User: The target is tRNA 5-methylaminomethyl-2-thiouridine synthase TusB: MLHIIKSEAGFQQAKTYLKKGDDVLFVESACYLAMSVDTTQEWQCYFLEQDMDARGLVTEGRKSLQVTDFKGFVELTERHIASTTWD

The starting antibody Fv, numbered sequentially along each chain, is: VH: EVQLVQSGAEVKKPGASVKVSCKASGYTFTRLGIHWVRQAPGQGLEWIGGIYIVDDITKYRQKFQGRVTMTADTSTSTVYMELSSLRSEDTAVYYCARFGLDESGRTLILALKVWGQGTLVTVSS VL: DVQVTQSPSSLSASVGDRVTITCRSSQSEEEEYIIPYISWYLHKPGKAPQLLIYEASNRASGVPDRFSGSGSGTDFTLTISSLQPEDFATYYCMQIYGMRFTFGQGTKVEIK

Predicted complex (target, then binder):
């Protein structure tokens, strides 16, 4: 399943549903979670480039953070049968 | 050059409010949050809260919830911290601060690197 | 709120001594999937805090190599390999958790 997280509150709600094989995409204000999220989980997490840039979350030197553009977002939606948005 | 310049010292009576300003320059004001930290005499550093300007999101330490308000004015690149119902224990130096970039200018440092000069607030009867 | 505890609260040392300060983070259920990013600061009266170490082990620009940081999980250490006269100050760790920050209570390093 693809989880689209739009805020910190959305992430708090989504936590109990995250499973191995899921993808998690942080967008909008949820991108601030790049400052603290543990990326070593059995689910993969991604941060939308446009929203990272708007907030000054410059990650060029951070290999552990997966940053994706809108093309990558479309690819994530195509990899999963279902998606859920958390706000 | 990135700078945070704060308003001058304030003397207040118990029960009043104080509003401290922090003017930012040398970067795109909305791209990073501004945080407030204080130190009372003989005490340690204490994070009060922060404002994430693009989203107009504020986060406050629980102890200050209900007494503190942080706002931003994008037209003047200025953040304000207002603390109400002042007590003698609120006497402190108040700092604004922001995250920094690494030496290359390409990676966010997850730490408070840029600091204002501090504003002394004295609460006395 | 997450608590951050420093040890010791104060210490006395001589120039040339090796000094070790520790910082321990408490974790709560609200911090699930959160890594504590720890930074270390030096603070002297009348001056703004100075960043020494970020993200546990990275030395900030211009900080002498006698300062080093280490640790992971909930336990973190600042080491000063050989104290200099300018190093007598109060040291703080700070944790980032979510969009919130927490300082440790501080460690005062005094001349013996």
């Amino acid at each position: 399943m693809l989880h689209i997280i739009k805020s910190e509150a959305g992430f708090q709600q989504a936590k109990t549903y995250l499973k191995k094989g899921d993808d998690v995409l942080f967008v909008e204000s949820a991108c601030y979670l790049a400052m603290s999220v543990d990326t070593t989980q059995e689910w993969q997490c991604y941060f939308l480039e446009q929203d990272m840039d708007a907030r000054g979350l410059v990650t060029e030197g951070r290999k552990s953070l997966q940053v994706t553009d809108f093309k990558g977002f479309v690819e994530l939606t195509e990899r999963h049968i279902a998606s859920t948005t958390w706000d | 050059e990135v700078q945070l310049v704060q308003s001058g010292a304030e003397v207040k009576k118990p029960g009043a409010s104080v509003k401290v300003s922090c003017k930012a320059s040398g970067y795109t004001f909305t791209r990073l949050g501004i945080h407030w930290v204080r130190q009372a005499p003989g005490q340690g550093l204490e994070w009060i809260g922060g404002i994430y300007i693009v989203d107009d999101i504020t986060k406050y330490r629980q102890k200050f919830q209900g007494r503190v308000t942080m706002t931003a004015d994008t037209s003047t690149s200025t953040v304000y911290m207002e603390l109400s119902s002042l007590r003698s224990e609120d006497t402190a130096v108040y700092y604004c601060a922001r995250f920094g970039l690494d030496e290359s200018g390409r990676t966010l440092i997850l730490a408070l690197k840029v600091w204002g000069q501090g504003t002394l607030v004295t609460v006395s009867s | 709120d997450v608590q951050v505890t420093q040890s010791p609260s104060s210490l006395s040392a001589s120039v040339g001594d090796r000094v070790t300060i520790t910082c321990r983070s408490s974790q709560s259920e609200e911090e699930e999937y959160i890594i504590p990013y720890i930074s270390w600061y030096l603070h002297k009266p009348g001056k703004a805090p100075q960043l020494l170490i970020y993200e546990a082990s990275n030395r900030a620009s211009g900080v002498p190599d006698r300062f080093s940081g280490s640790g992971s999980g909930t336990d973190f250490t600042l080491t000063i390999s050989s104290l200099q006269p300018e190093d007598f100050a109060t040291y703080y760790c700070m944790q980032i958790y979510g969009m919130r920050f927490t300082f440790g209570q501080g460690t005062k390093v005094e001349i013996k």

Expert: The structures and binding effects described here, however plausible, are computed rather than measured.

User: Heavy-chain F99 rests against target M35. Is F to N at position 99 tolerated without loss of affinity?

Expert: No, predicted affinity falls. The asparagine finds no steady contact, and a small polar group probably suits the greasy methionine poorly.

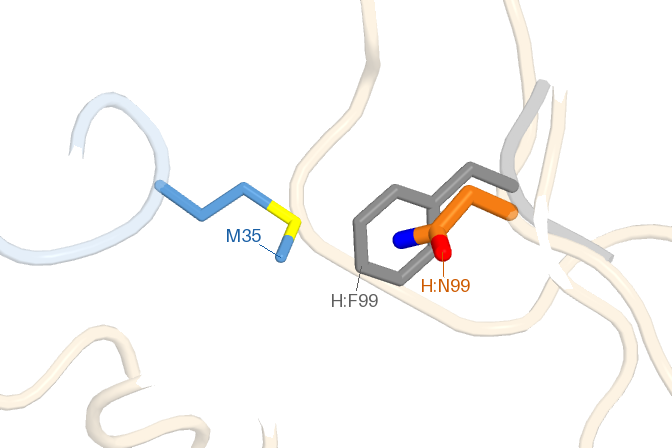
Heavy-chain F to N at position 99 near target M35, with the old side chain gray, the new orange and the target blue. These views use one predicted model apiece and draw its polar contacts as dashes; the text goes by what most predictions agree on, which may be fewer bonds.

User: Heavy-chain V54 touches target R55. How would V to L at position 54 fare?

Expert: Likely better than the start, so this variant becomes the template. Leucine reaches target A54 as well as R55, apparently covering more of that helix.

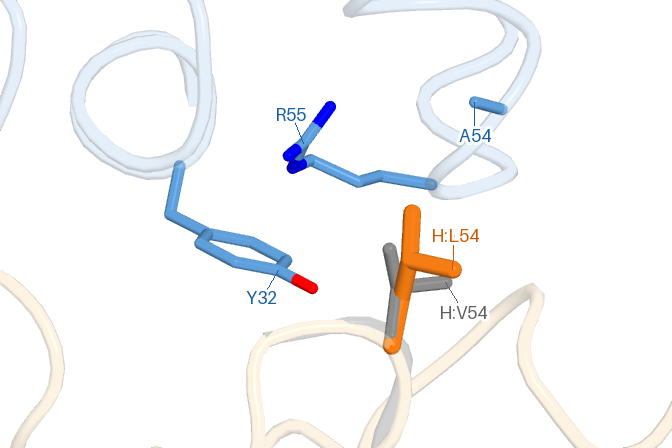
Heavy-chain V to L at position 54, with target Y32, A54 and R55.

User: Heavy-chain R31 and L32 touch target G56, and R31 hydrogen-bonds to target D53. Heavy-chain D55 hydrogen-bonds to target Y32 and salt-bridges R55. What are R to L at position 31, L to N at 32 and D to Y at 55 likely to do to binding?

Expert: Likely diminish it greatly. No reliable binding arrangement emerges, so there are no new contacts to explain why.

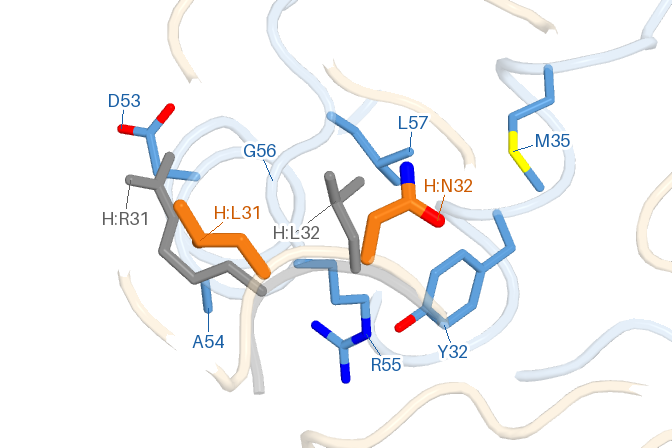
Heavy-chain R to L at position 31 and L to N at 32, near target D53 and G56.

User: Heavy-chain F99 meets target M35, heavy-chain L108 contacts target L57, V58 and R62, and light-chain G98 hydrogen-bonds to target S36. Do F to R at position 99, L to V at 108 and G to K at 98 tighten binding?

Expert: No, modelled binding is far weaker. Arginine keeps target M35 and bonds to G56, and lysine keeps the S36 bond, but valine reaches only G56. Lost loop contacts or added charge could be responsible.

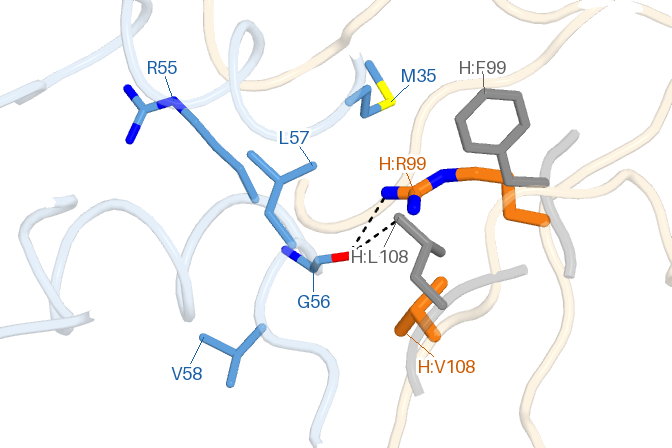
Heavy-chain F to R at position 99 and L to V at 108, near target M35 and G56.

User: Heavy-chain R31 contacts target D53 and G56, and light-chain I34 touches target S36. Are R to K at position 31 and I to L at 34 neutral?

Expert: No, the pair is predicted to help and joins the template. Lysine keeps both partners and adds target A54 and R55, while leucine stays on S36. New backbone bonds to target Q12, K15 and R55 may contribute too.

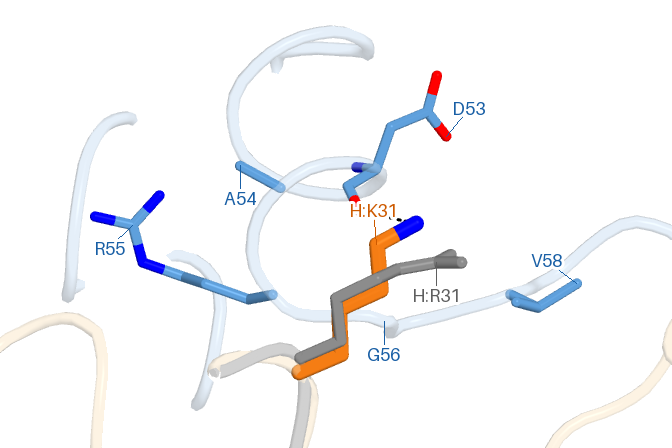
Heavy-chain R to K at position 31, beside target D53 through G56.

User: Heavy-chain K59 salt-bridges target E8. Light-chain Y37 touches target M35 and S36, and light-chain E55 salt-bridges target R62. Are K to Y at position 59, Y to H at 37 and E to A at 55 tolerated?

Expert: No, computed affinity drops. Tyrosine hydrogen-bonds to target E8, but both bridges vanish and histidine only grazes M35. Any of these changes might matter.

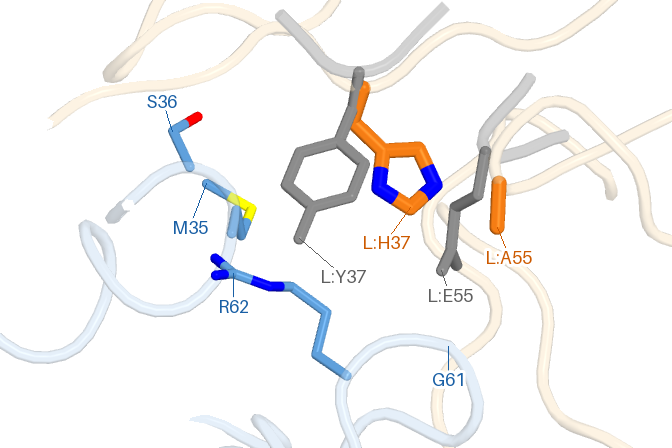
Light-chain Y to H at position 37 and E to A at 55, near target M35 and R62.

User: Heavy-chain R106 contacts target E60. Light-chain Y33 nestles among target F11, K15, L18, Q41 and W43, while light-chain E55 pairs with target R62. How would R to Y at position 106, Y to W at 33 and E to Y at 55 fare?

Expert: Likely worse than the template. Heavy-chain Y106 shifts to target V58, tryptophan misses target L18, and light-chain Y55 has no steady partner. A looser hold on the target's E60–R62 loop is a plausible cause.

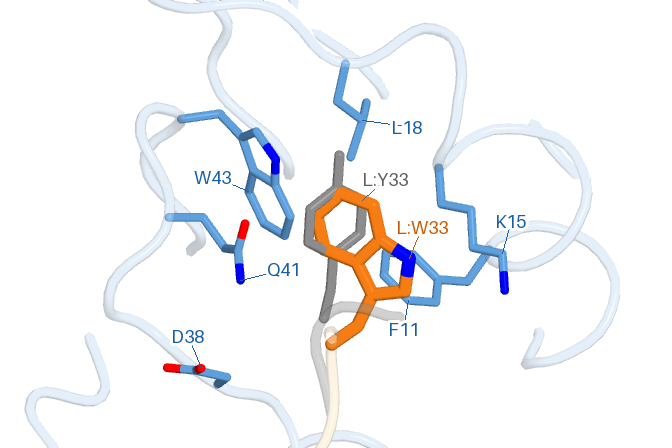
Light-chain Y to W at position 33, among target F11, L18 and W43.

User: Heavy-chain L32 touches target G56, and heavy-chain Y52 spans target Y32 and M35. What should L to G at position 32 and Y to L at 52 do to binding?

Expert: Likely diminish it. Glycine keeps a backbone bond to target R55 but loses G56, and leucine loses M35. Both side chains are probably too small.

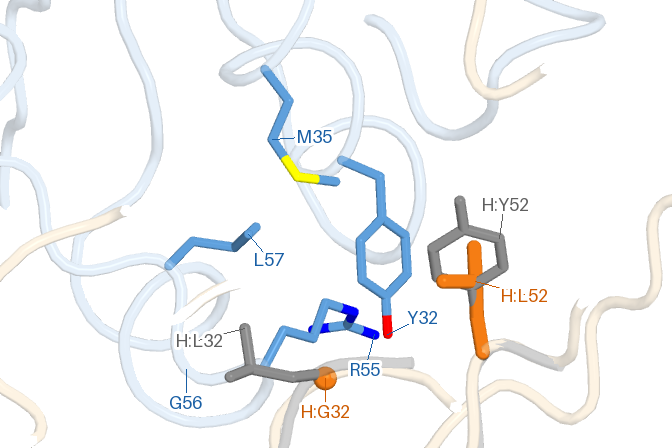
Heavy-chain L to G at position 32 and Y to L at 52, near target M35 and G56.

User: Heavy-chain D55 engages target S29, Y32 and R55, heavy-chain I109 has no steady contact, and light-chain E29's backbone bonds to target K15. Do D to A at position 55, I to F at 109 and E to S at 29 bind more tightly?

Expert: No, expected binding is far weaker, and the antibody cannot be placed with confidence. Both variants lacking heavy-chain D55 behave this way, suggesting it matters, though neither isolates it.

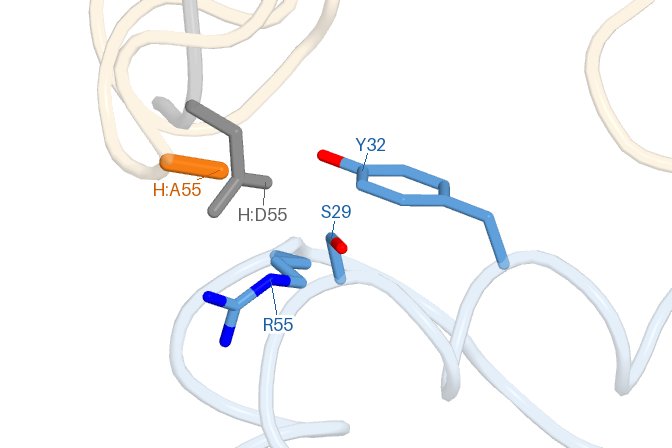
Heavy-chain D to A at position 55, with target S29, Y32 and R55.

User: Heavy-chain Y52 covers target Y32 and M35, and light-chain G98 bonds to target S36. Are Y to V at position 52 and G to K at 98 neutral?

Expert: No, they are predicted to hurt. Valine retains only target Y32, and lysine merely brushes E8 and S36. The lost packing and backbone bond may both count.

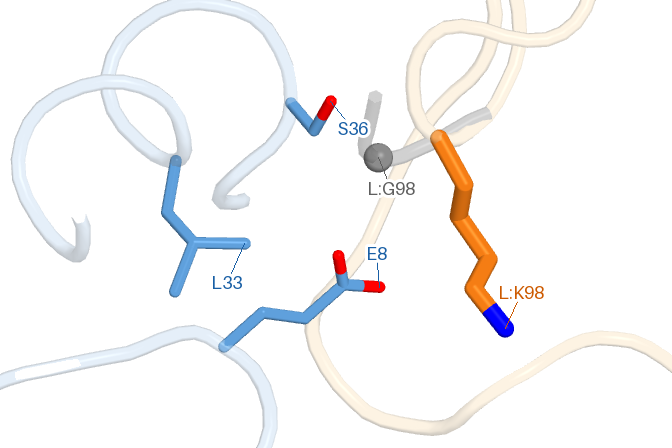
Light-chain G to K at position 98, near target E8, L33 and S36.

User: Heavy-chain F99 lies against target M35, which light-chain I96 skims, and light-chain Y97 has no steady partner. Are F to L at position 99, I to L at 96 and Y to L at 97 tolerated?

Expert: Yes, predicted affinity even improves, and all three swaps enter the template. The leucines make only faint contact around target M35 and S36, which does not explain the gain.

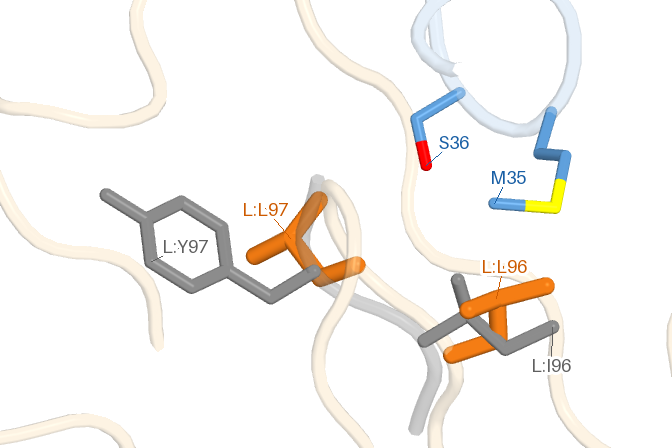
Light-chain I to L at position 96 and Y to L at 97, near target M35 and S36.

User: Light-chain E30 hydrogen-bonds to target Q12 and K15, and light-chain I35 contacts target S36 and D38. How would E to R at position 30 and I to Q at 35 fare?

Expert: Likely on par with the template, which stays. The contacts persist, presumably because these hydrogen bonds use the binder's backbone.

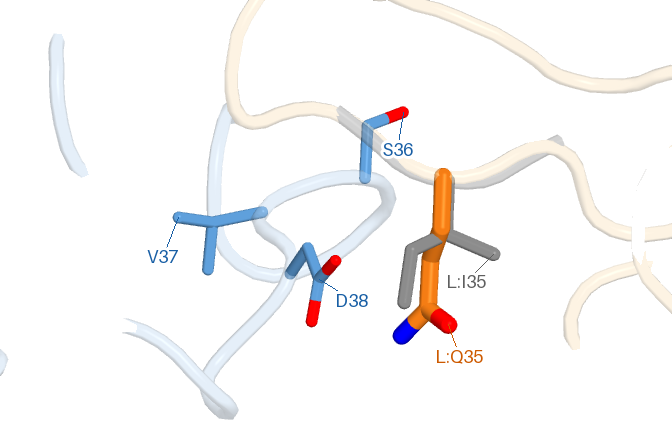
Light-chain I to Q at position 35, beside target S36, V37 and D38.

User: Light-chain Y33 occupies the target's F11, L18 and W43 patch, light-chain G98 bonds to target S36, and light-chain M99 touches target E8 and Y32. What might Y to M at position 33, G to W at 98 and M to N at 99 do to binding?

Expert: Likely weaken it. Tryptophan gains target E8, Y32 and L33, but methionine misses L18 and asparagine scarcely reaches E8. The losses seem to outweigh the gains.

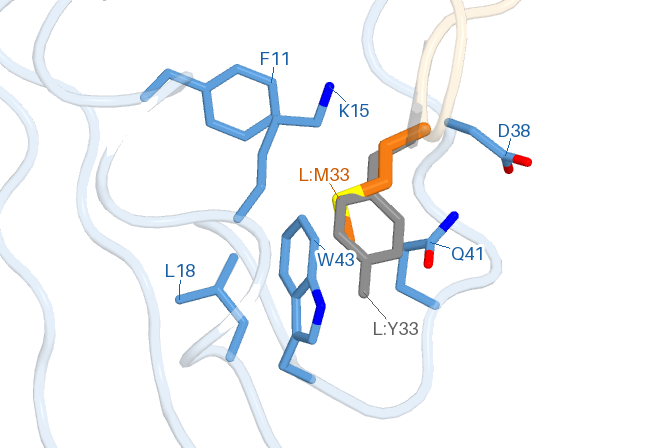
Light-chain Y to M at position 33, among target F11, L18 and W43.

User: Heavy-chain Y52 contacts target Y32 and M35. Does Y to N at position 52 alone tighten binding?

Expert: No, modelled binding is weaker. Like leucine and valine, asparagine keeps target Y32 but loses M35, suggesting the ring's reach matters.

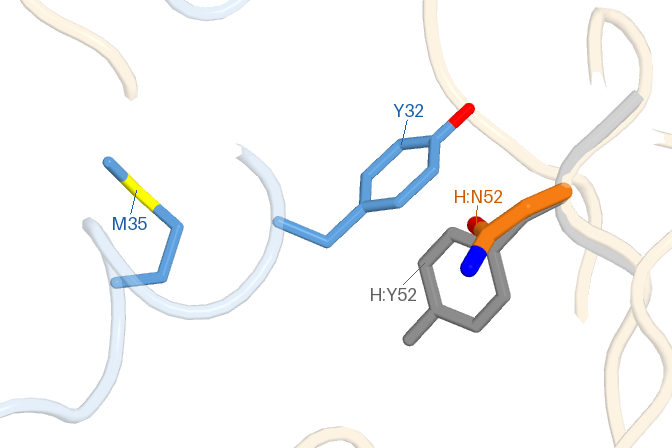
Heavy-chain Y to N at position 52, with target Y32 and M35.

User: Light-chain E31 and E32 graze target K15, and light-chain Y37 touches target M35. Are E to D at position 31, E to Q at 32 and Y to F at 37 neutral?

Expert: Yes, they are predicted to be, and the template stands. Glutamine settles against target K15 while phenylalanine only skims M35 and S36, perhaps an even trade.

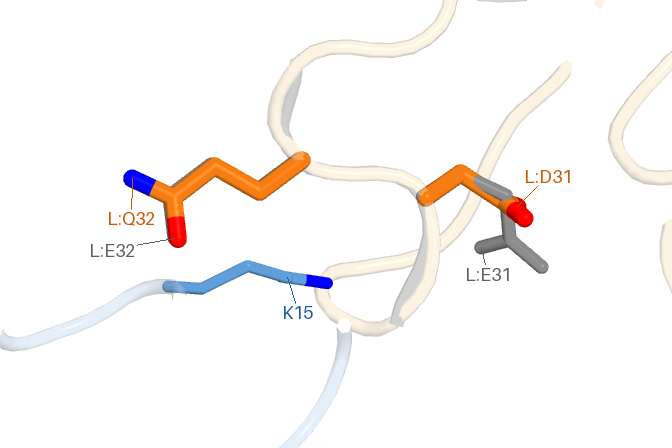
Light-chain E to D at position 31 and E to Q at 32, near target K15.

User: Heavy-chain K31 contacts target D53 through G56, light-chain E55 bridges to target R62, and light-chain L96 brushes target M35 and S36. Are K to Y at position 31, E to I at 55 and L to V at 96 tolerated?

Expert: Yes, computed affinity is about the same, so the template stays. Tyrosine keeps the packing but loses the bond to target D53, valine grazes S36, and the R62 bridge disappears. That bond and bridge appear dispensable here.

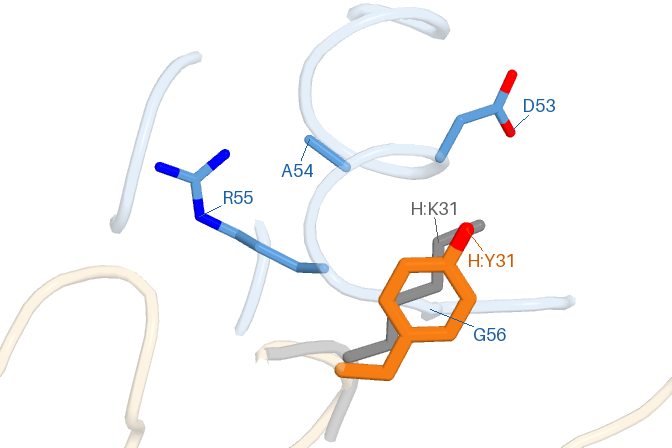
Heavy-chain K to Y at position 31, beside target D53 through G56.

User: Which variant ranks highest, and what does this target want?

Expert: The variant with heavy-chain K31, L54 and L99 and light-chain L34, L96 and L97 is predicted to bind far better than the start: VH: EVQLVQSGAEVKKPGASVKVSCKASGYTFTKLGIHWVRQAPGQGLEWIGGIYILDDITKYRQKFQGRVTMTADTSTSTVYMELSSLRSEDTAVYYCARLGLDESGRTLILALKVWGQGTLVTVSS VL: DVQVTQSPSSLSASVGDRVTITCRSSQSEEEEYLIPYISWYLHKPGKAPQLLIYEASNRASGVPDRFSGSGSGTDFTLTISSLQPEDFATYYCMQLLGMRFTFGQGTKVEIK

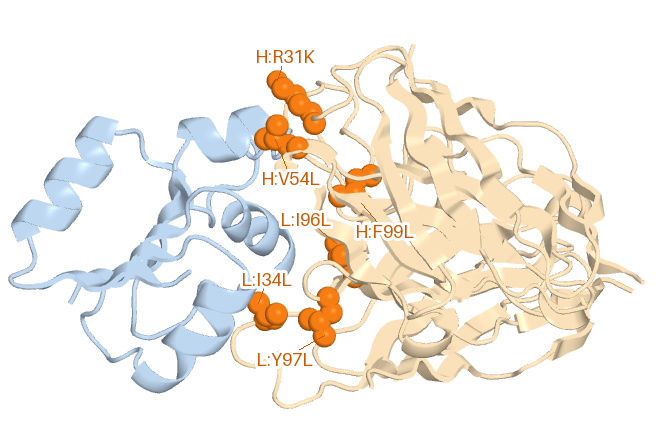
The final complex, with the target pale blue, the binder pale orange and changed side chains as orange spheres.

On the heavy chain, the predictions favor an aromatic at 52 spanning target Y32 and M35, leucine at 54 against target A54 and R55, and a hydrophobic residue at 99. Less directly, combined swaps support heavy-chain D55 pairing with target R55, heavy-chain L108 along the target's L57–R62 loop, and light-chain Y33 reaching target L18.

Light-chain positions 30 and 35 bond through their backbones and appear permissive. The predictions argue against shrinking heavy-chain 52, making heavy-chain 99 polar or, more tentatively, removing the acid at heavy-chain 55 or enlarging light-chain G98.